Mutating a minibinder against the core-binding domain of XerD

The surface that this binder covers is largely helical: a patch of alanine, leucine and tyrosine side chains, with charged glutamate and lysine residues alongside. It belongs to the core-binding domain of the tyrosine recombinase XerD from Neisseria meningitidis serogroup A / serotype 4A. All structures and binding changes described here are computational predictions, and none has been confirmed by measurement.

Target sequence: MEEGLIDRLLETLWLDRRLNQNTLNGYRRDLEKIARRLSQSGRMLKDADEADLAAAVYVDGEQRSSQARALSACKRLYIWME

Starting minibinder, 63 residues: MRRRRRVRLSPEERRAVREEAAAEAEALMRRLGLDPSLPSEEFWFFLYSLRHGVRLEGDFEDQ

In silico complex, binder last:
Amino acid sequence: MEEGLIDRLLETLWLDRRLNQNTLNGYRRDLEKIARRLSQSGRMLKDADEADLAAAVYVDGEQRSSQARALSACKRLYIWME
Amino acid sequence: MRRRRRVRLSPEERRAVREEAAAEAEALMRRLGLDPSLPSEEFWFFLYSLRHGVRLEGDFEDQ
């Protein structure tokens, strides 16, 4: 389940770095949002390609700061999964 | 790191990759029916990395 993947990332980040709770909560919200959008097209975070991610991140009408935070969370996830 | 090959680029190679990444991102956004001006340069390189199966050294670990 993708929920377990997000939880494992955030636990690792909490243990390995001194990130505050607000930052971790932000990452969780962003990743859950992206995962929800991907699931609408039958994809998961672990198997999304660049087109899936672009469509999930760049929703029309959303603030650019929200898009930037979502990108940062996705990059962290994919680096951690390597 | 077997999923994505780490790649170190010279300044000249980085410029070429940047141009390619921008063009690929623009084409992708147009294909999806989305505004091509939305992606940042950071996102261009992220998409490039996913598409080409590489991890560009120095671009996102130094930032």

In the starting model, the binder's second helix lays Phe43 and Phe46 on the nonpolar patch around target Leu71, while binder Glu42 forms a salt bridge with target Lys75. The first helix and the following loop cover target Glu50, Ala51, Ala55 and Tyr58. Binder Arg4 and Arg55 pair with target Glu82. Each candidate is built from, and compared with, the best design so far, called the reference.

1. Mutating arginine 4 to valine and leucine 28 to lysine is predicted to be detrimental to binding, relative to the reference. Arg4, in the N-terminal loop, pairs with target Glu82, and Leu28, in the first helix, rests against target Glu50 and Ala51. The candidate cannot be placed reliably on the target, so its contacts are unknown. Valine cannot form a salt bridge, and lysine brings charge to a packing site; either could be responsible. The starting design remains the reference.

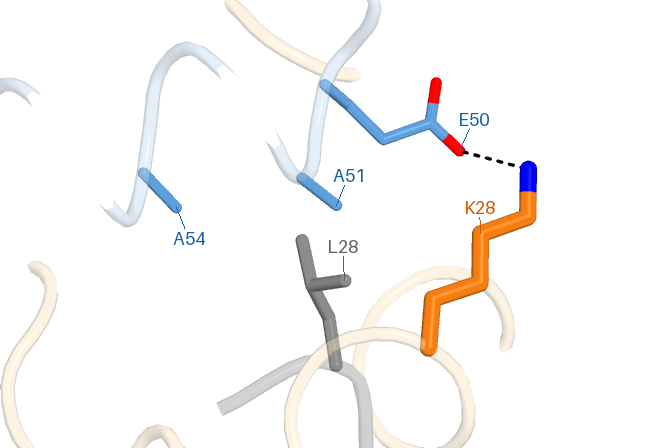
Leucine 28 to lysine, with the old side chain in gray, the new one in orange, and target Glu50, Ala51 and Ala54 in blue. Here and below, any dashes link polar atoms that lie close in one sampled model; the description keeps to bonds found in a majority of the models.

2. The candidate with serine 37 to tyrosine and glutamate 42 to tryptophan is expected to bind the target worse. Ser37, in a loop, only grazes target Arg64, whereas Glu42 lies against target Leu71 and pairs with target Lys75. No dependable model of the new complex emerges. Losing the charge pair or having to fit large aromatic rings might explain the result, and both mutations are dropped.

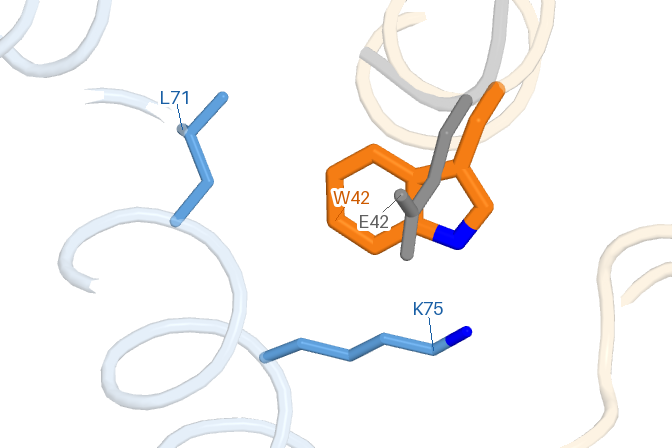
Glutamate 42 to tryptophan, beside target Leu71 and Lys75.

3. Mutating methionine 29 to phenylalanine and phenylalanine 43 to tyrosine is modelled as a roughly affinity-neutral change. In the first helix, Phe29 keeps methionine's contact with target Tyr58 and adds target Ala54. Tyr43 stays on target Leu71 but trades packing against Ala54 and Tyr58 for hydrogen bonds to the target's Ser72 and Ala68 backbone. Binder Pro39 and Glu42 also lose packing, so gains and losses may cancel. The reference stands.

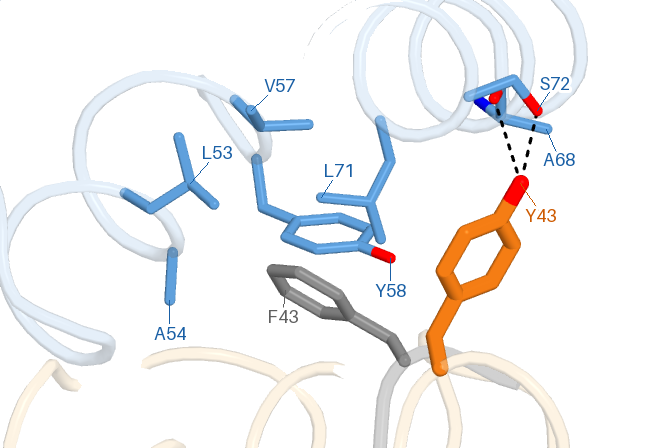
Phenylalanine 43 to tyrosine, among target Ala54, Tyr58, Ala68, Leu71 and Ser72.

4. The computed outcome of leucine 34 to isoleucine with leucine 56 to phenylalanine is a slight gain in binding. Loop residue 34 only brushes target Ala54, Ala55 and Tyr58 in either form, and strand residue 56 makes no lasting target contact before or after. Binder Met29 even loses its packing against target Tyr58, so the contacts do not explain the gain. This candidate becomes the reference.

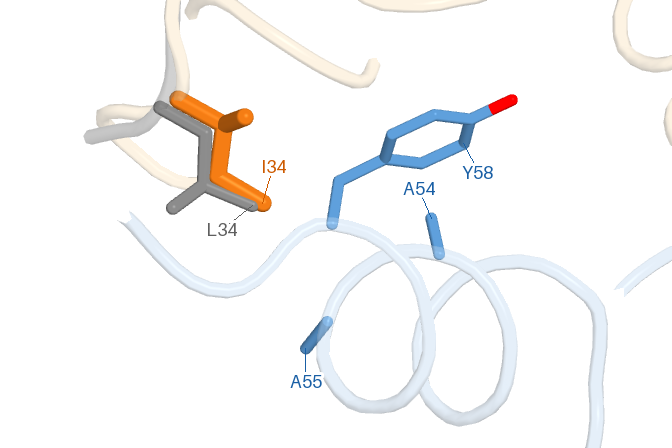
Leucine 34 to isoleucine, near target Ala54, Ala55 and Tyr58.

5. Predicted affinity following proline 39 to alanine and glutamate 42 to serine is essentially unchanged. In the loop before the second helix, alanine gives up most of proline's contact with target Tyr58. Ser42 replaces glutamate's packing and salt bridge with hydrogen bonding to target Lys75. A small polar residue may therefore be an adequate partner for this lysine. Neither mutation is kept.

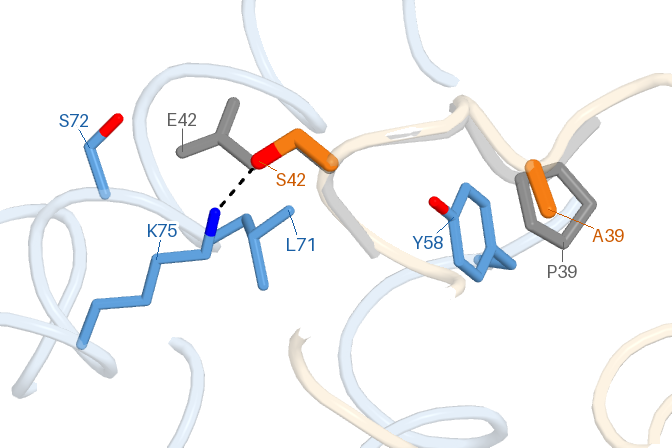
Glutamate 42 to serine and proline 39 to alanine, with target Tyr58, Leu71 and Lys75.

6. For proline 39 to leucine with glutamate 42 to leucine, the predicted effect on binding is unfavorable. Leu39 preserves the contact with target Tyr58, but Leu42 hardly reaches target Lys75, and binder Phe43 loses its packing against target Ala54 and Tyr58. Comparison with candidate 5 suggests that the lysine needs a polar partner, although the larger residue at 39 may also contribute. The reference is retained.

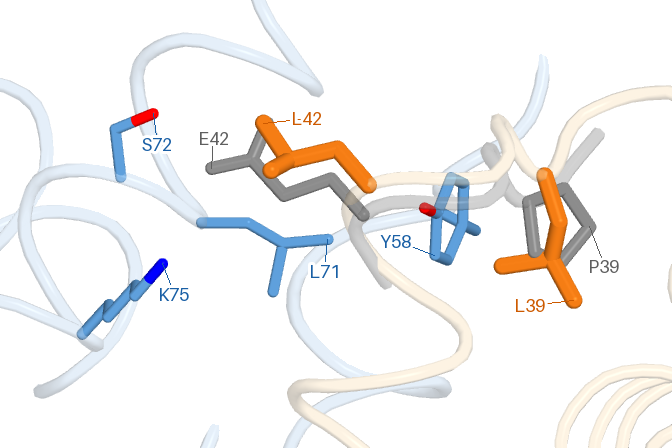
Glutamate 42 and proline 39 each to leucine, with target Tyr58, Leu71 and Lys75.

7. Mutating serine 37 to aspartate and phenylalanine 43 to tyrosine is predicted to be about neutral for binding. Asp37 loses serine's faint contact with target Arg64. Tyr43 again hydrogen-bonds to target Ala68 and Ser72 while leaving target Ala54 and Tyr58. A hydroxyl must shed water to make such bonds, which may be why neither tyrosine candidate advances. Both mutations are set aside.

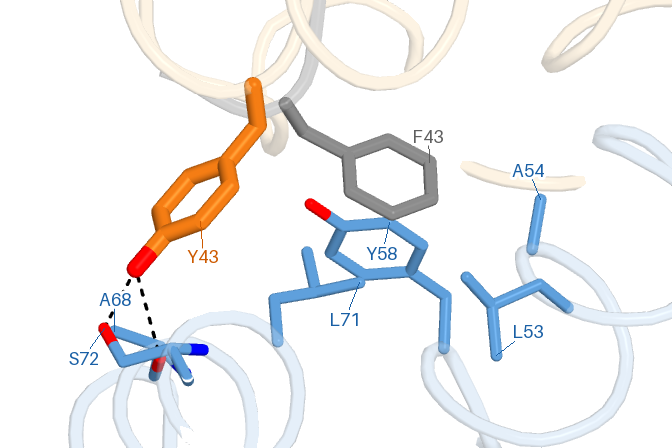
Phenylalanine 43 to tyrosine, with target Ala54, Tyr58, Ala68, Leu71 and Ser72.

8. The candidate with alanine 16 to glutamate and proline 39 to glycine is expected to bind about as well as the reference. Position 16, in the first helix, engages the target with neither side chain. Glycine, having no side chain, loses most of the contact with target Tyr58, which suggests that proline's packing contributes only modestly. The reference does not change.

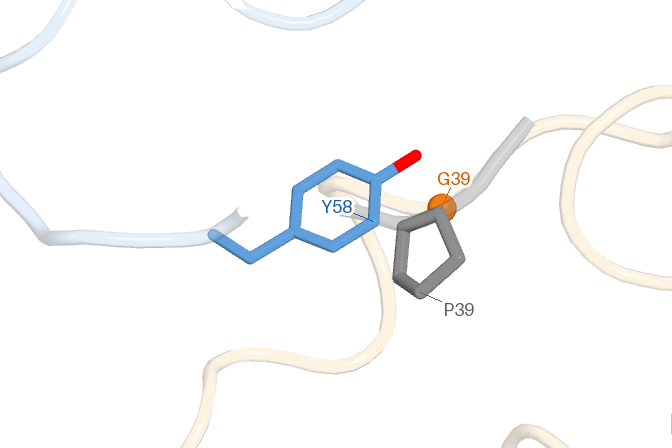
Proline 39 to glycine, beside target Tyr58.

9. Mutating arginine 4 to tyrosine and proline 39 to tryptophan is modelled as an affinity-reducing change. The original residues meet target Glu82 and Tyr58, respectively; the new complex is too uncertain for contacts to be read. As in candidate 1, removing the Arg4 charge accompanies a poorer result, but a bulky tryptophan in the loop is also a plausible cause. The candidate is discarded.

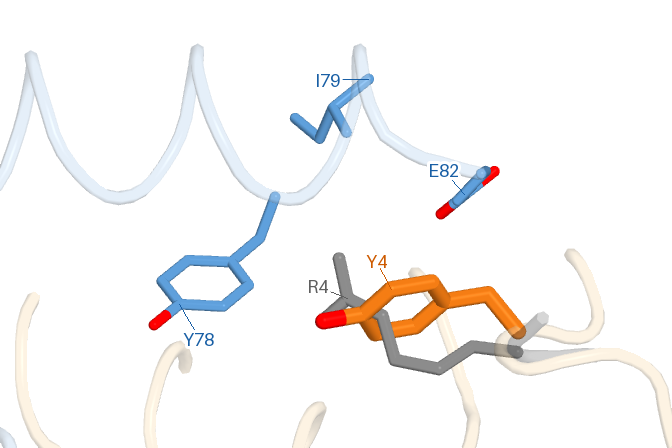
Arginine 4 to tyrosine, near target Tyr78, Ile79 and Glu82.

10. The computed outcome of methionine 1 to tyrosine with phenylalanine 43 to methionine is a gain in binding. At the N-terminus, Tyr1 loses the contact that Met1 makes with target Tyr78. Met43 keeps target Tyr58 and Leu71 and exchanges Ala54 for Val57. Its flexible, nonpolar side chain may follow this surface better than a rigid ring does, although the pair does not isolate that effect. Both mutations enter the reference.

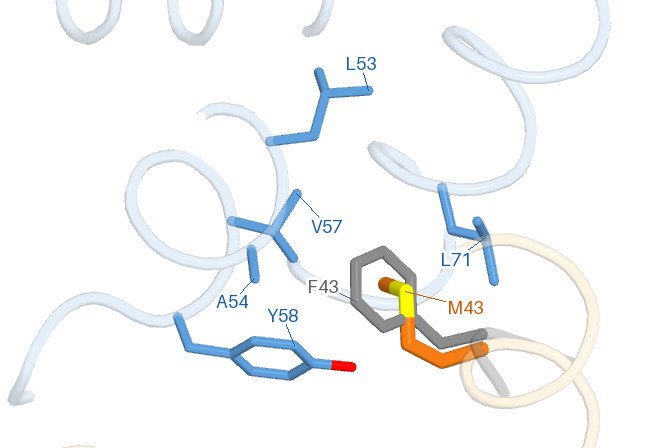
Phenylalanine 43 to methionine, among target Ala54, Val57, Tyr58 and Leu71.

11. Predicted affinity following tyrosine 1 to methionine and glutamate 61 to aspartate is higher. Where tyrosine has no stable contact, the restored Met1 lies against target Lys46 and Tyr78 and makes a main-chain hydrogen bond with that lysine's backbone. Binder Arg55 also regains target Ile79. Residue 61, in the C-terminal loop, has no persistent target contact in either form, so the contacts point toward Met1 without proving it responsible. This candidate is the new reference.

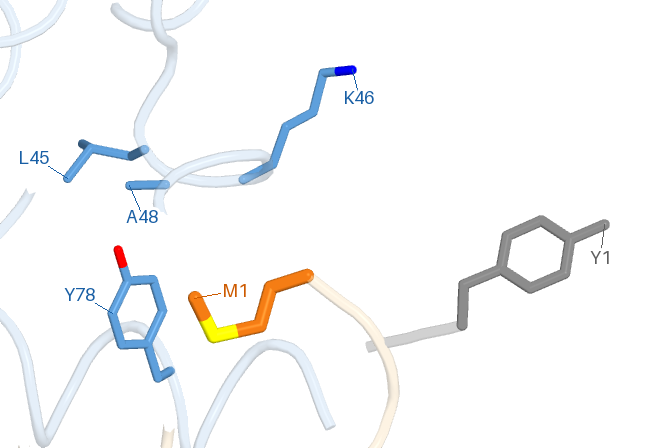
Tyrosine 1 to methionine, with the old binder laid onto the new pose, near target Leu45, Lys46, Ala48 and Tyr78.

12. For arginine 3 to lysine with proline 39 to alanine, the predicted effect on binding is slightly unfavorable. In the N-terminal loop, Lys3 loses arginine's marginal contact with target Glu82, and Ala39 again only skims target Tyr58. Since small residues at 39 are tolerated in candidates 5 and 8, any cost there is probably minor or dependent on context. Neither mutation is carried forward.

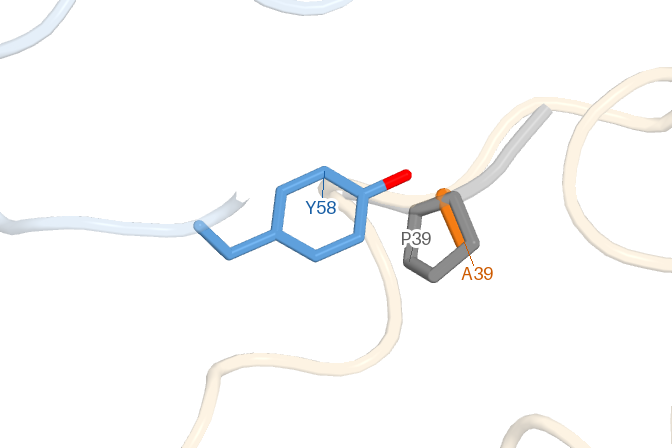
Proline 39 to alanine, beside target Tyr58.

13. Mutating arginine 2 to lysine and methionine 43 to phenylalanine is predicted to be strongly detrimental to binding. Lys2 grazes target Glu82, whereas Arg2 has no regular partner. Phe43 touches the same target residues as methionine, plus Ala54, so broader contact need not mean a better fit. Meanwhile, binder Met1 loses its hydrogen bond and its contact with target Tyr78, and binder Ile34 leaves target Tyr58. The ring may shift how the binder sits, though Lys2 could share the blame. The reference holds.

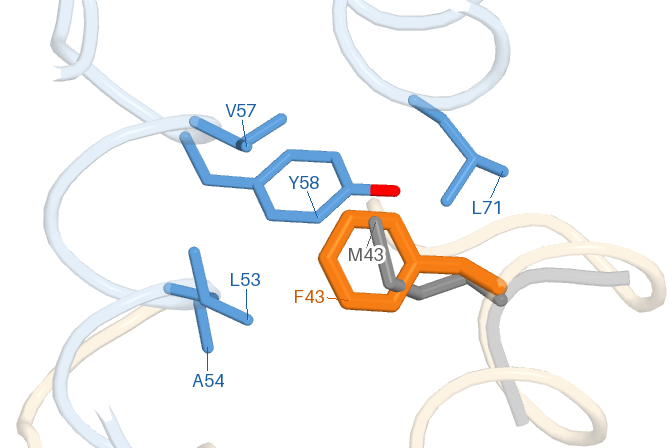
Methionine 43 to phenylalanine, among target Ala54, Val57, Tyr58 and Leu71.

14. The candidate with methionine 43 to phenylalanine and leucine 47 to valine is expected to bind worse. Residue 47, also in the second helix, meets target Glu50 in both forms. Phe43 exchanges target Val57 for Ala54, and binder Met1 again loses its hydrogen bond and its contact with target Tyr78. Restoring the ring has now fared poorly with different companion mutations, which strengthens the case for methionine. The reference keeps Met43 and Leu47.

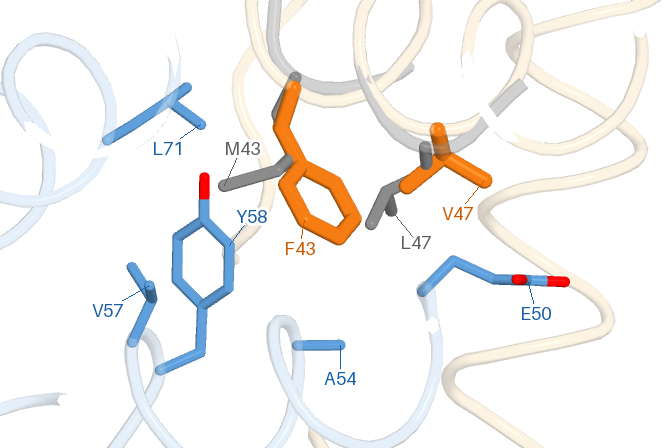
Methionine 43 to phenylalanine and leucine 47 to valine, with target Glu50, Ala54, Val57, Tyr58 and Leu71.

15. Mutating leucine 28 to alanine and aspartate 62 to glutamate is modelled as a sharply affinity-reducing change. No trustworthy placement of this candidate is found. In the reference, Leu28 covers target Glu50 and Ala51, while Asp62, in the C-terminal loop, has no consistent target contact. Loss of leucine's nonpolar bulk is thus the likelier cause, in keeping with candidate 1. Both mutations are dropped.

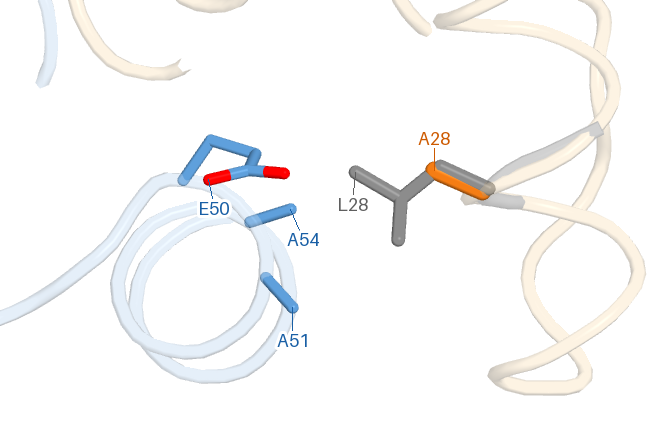
Leucine 28 to alanine, near target Glu50, Ala51 and Ala54.

16. The computed outcome of isoleucine 34 to leucine with leucine 47 to valine is no real change in binding. Ile34 sits against target Tyr58 in this reference, whereas Leu34 only brushes it. Val47 keeps the contact with target Glu50. Both positions seem to tolerate these aliphatic exchanges, which further implicates Phe43 in candidate 14. The reference is unchanged.

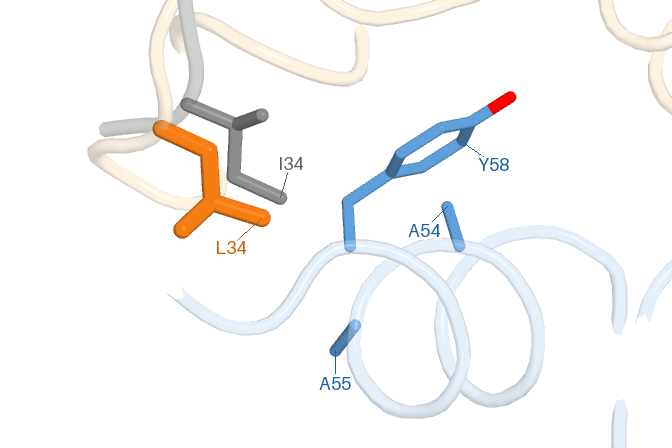
Isoleucine 34 to leucine, near target Ala54, Ala55 and Tyr58.

The best design overall is candidate 11, which is predicted to bind far better than the start, with moderate confidence in its modelled interface. It carries leucine 34 to isoleucine, phenylalanine 43 to methionine, leucine 56 to phenylalanine and glutamate 61 to aspartate.

Final sequence: MRRRRRVRLSPEERRAVREEAAAEAEALMRRLGIDPSLPSEEMWFFLYSLRHGVRFEGDFDDQ

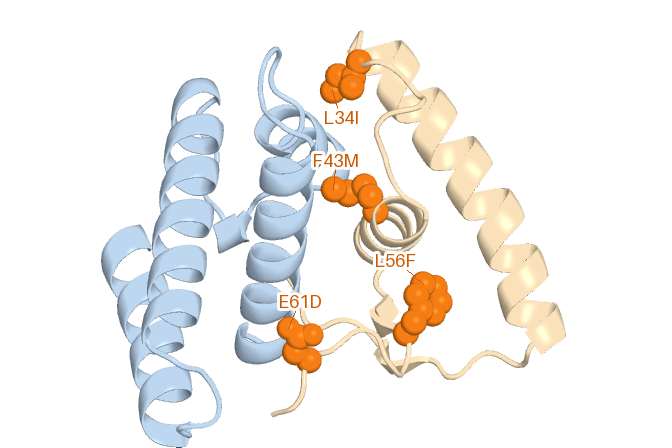
The final complex, with the target in pale blue, the binder in pale orange and the side chains that differ from the start as orange spheres.

Against this target, the predictions favor a nonpolar center that fits closely. At binder position 43 they prefer flexible methionine, lying on target Val57, Tyr58 and Leu71, to phenylalanine; tyrosine shows no advantage over phenylalanine despite its hydrogen bonds. Binder Phe46 and Leu50 extend the packing to target Leu53 and Tyr78, although neither is tested by mutation. Leucine is favored at binder position 28, over target Glu50 and Ala51, while binder Met29, Ile34, Leu38 and Pro39 surround target Tyr58, with some latitude at 34 and 39.

Around this center, the predictions favor binder Met1 against target Lys46 and Tyr78, a polar residue at 42 facing target Lys75, and Arg4, alongside the untested Arg55, paired with target Glu82. They disfavor candidates that shorten or charge residue 28, remove the charge at 4, or put large nonpolar residues at 39 or 42. Because every candidate carries paired mutations, each of these preferences remains an inference.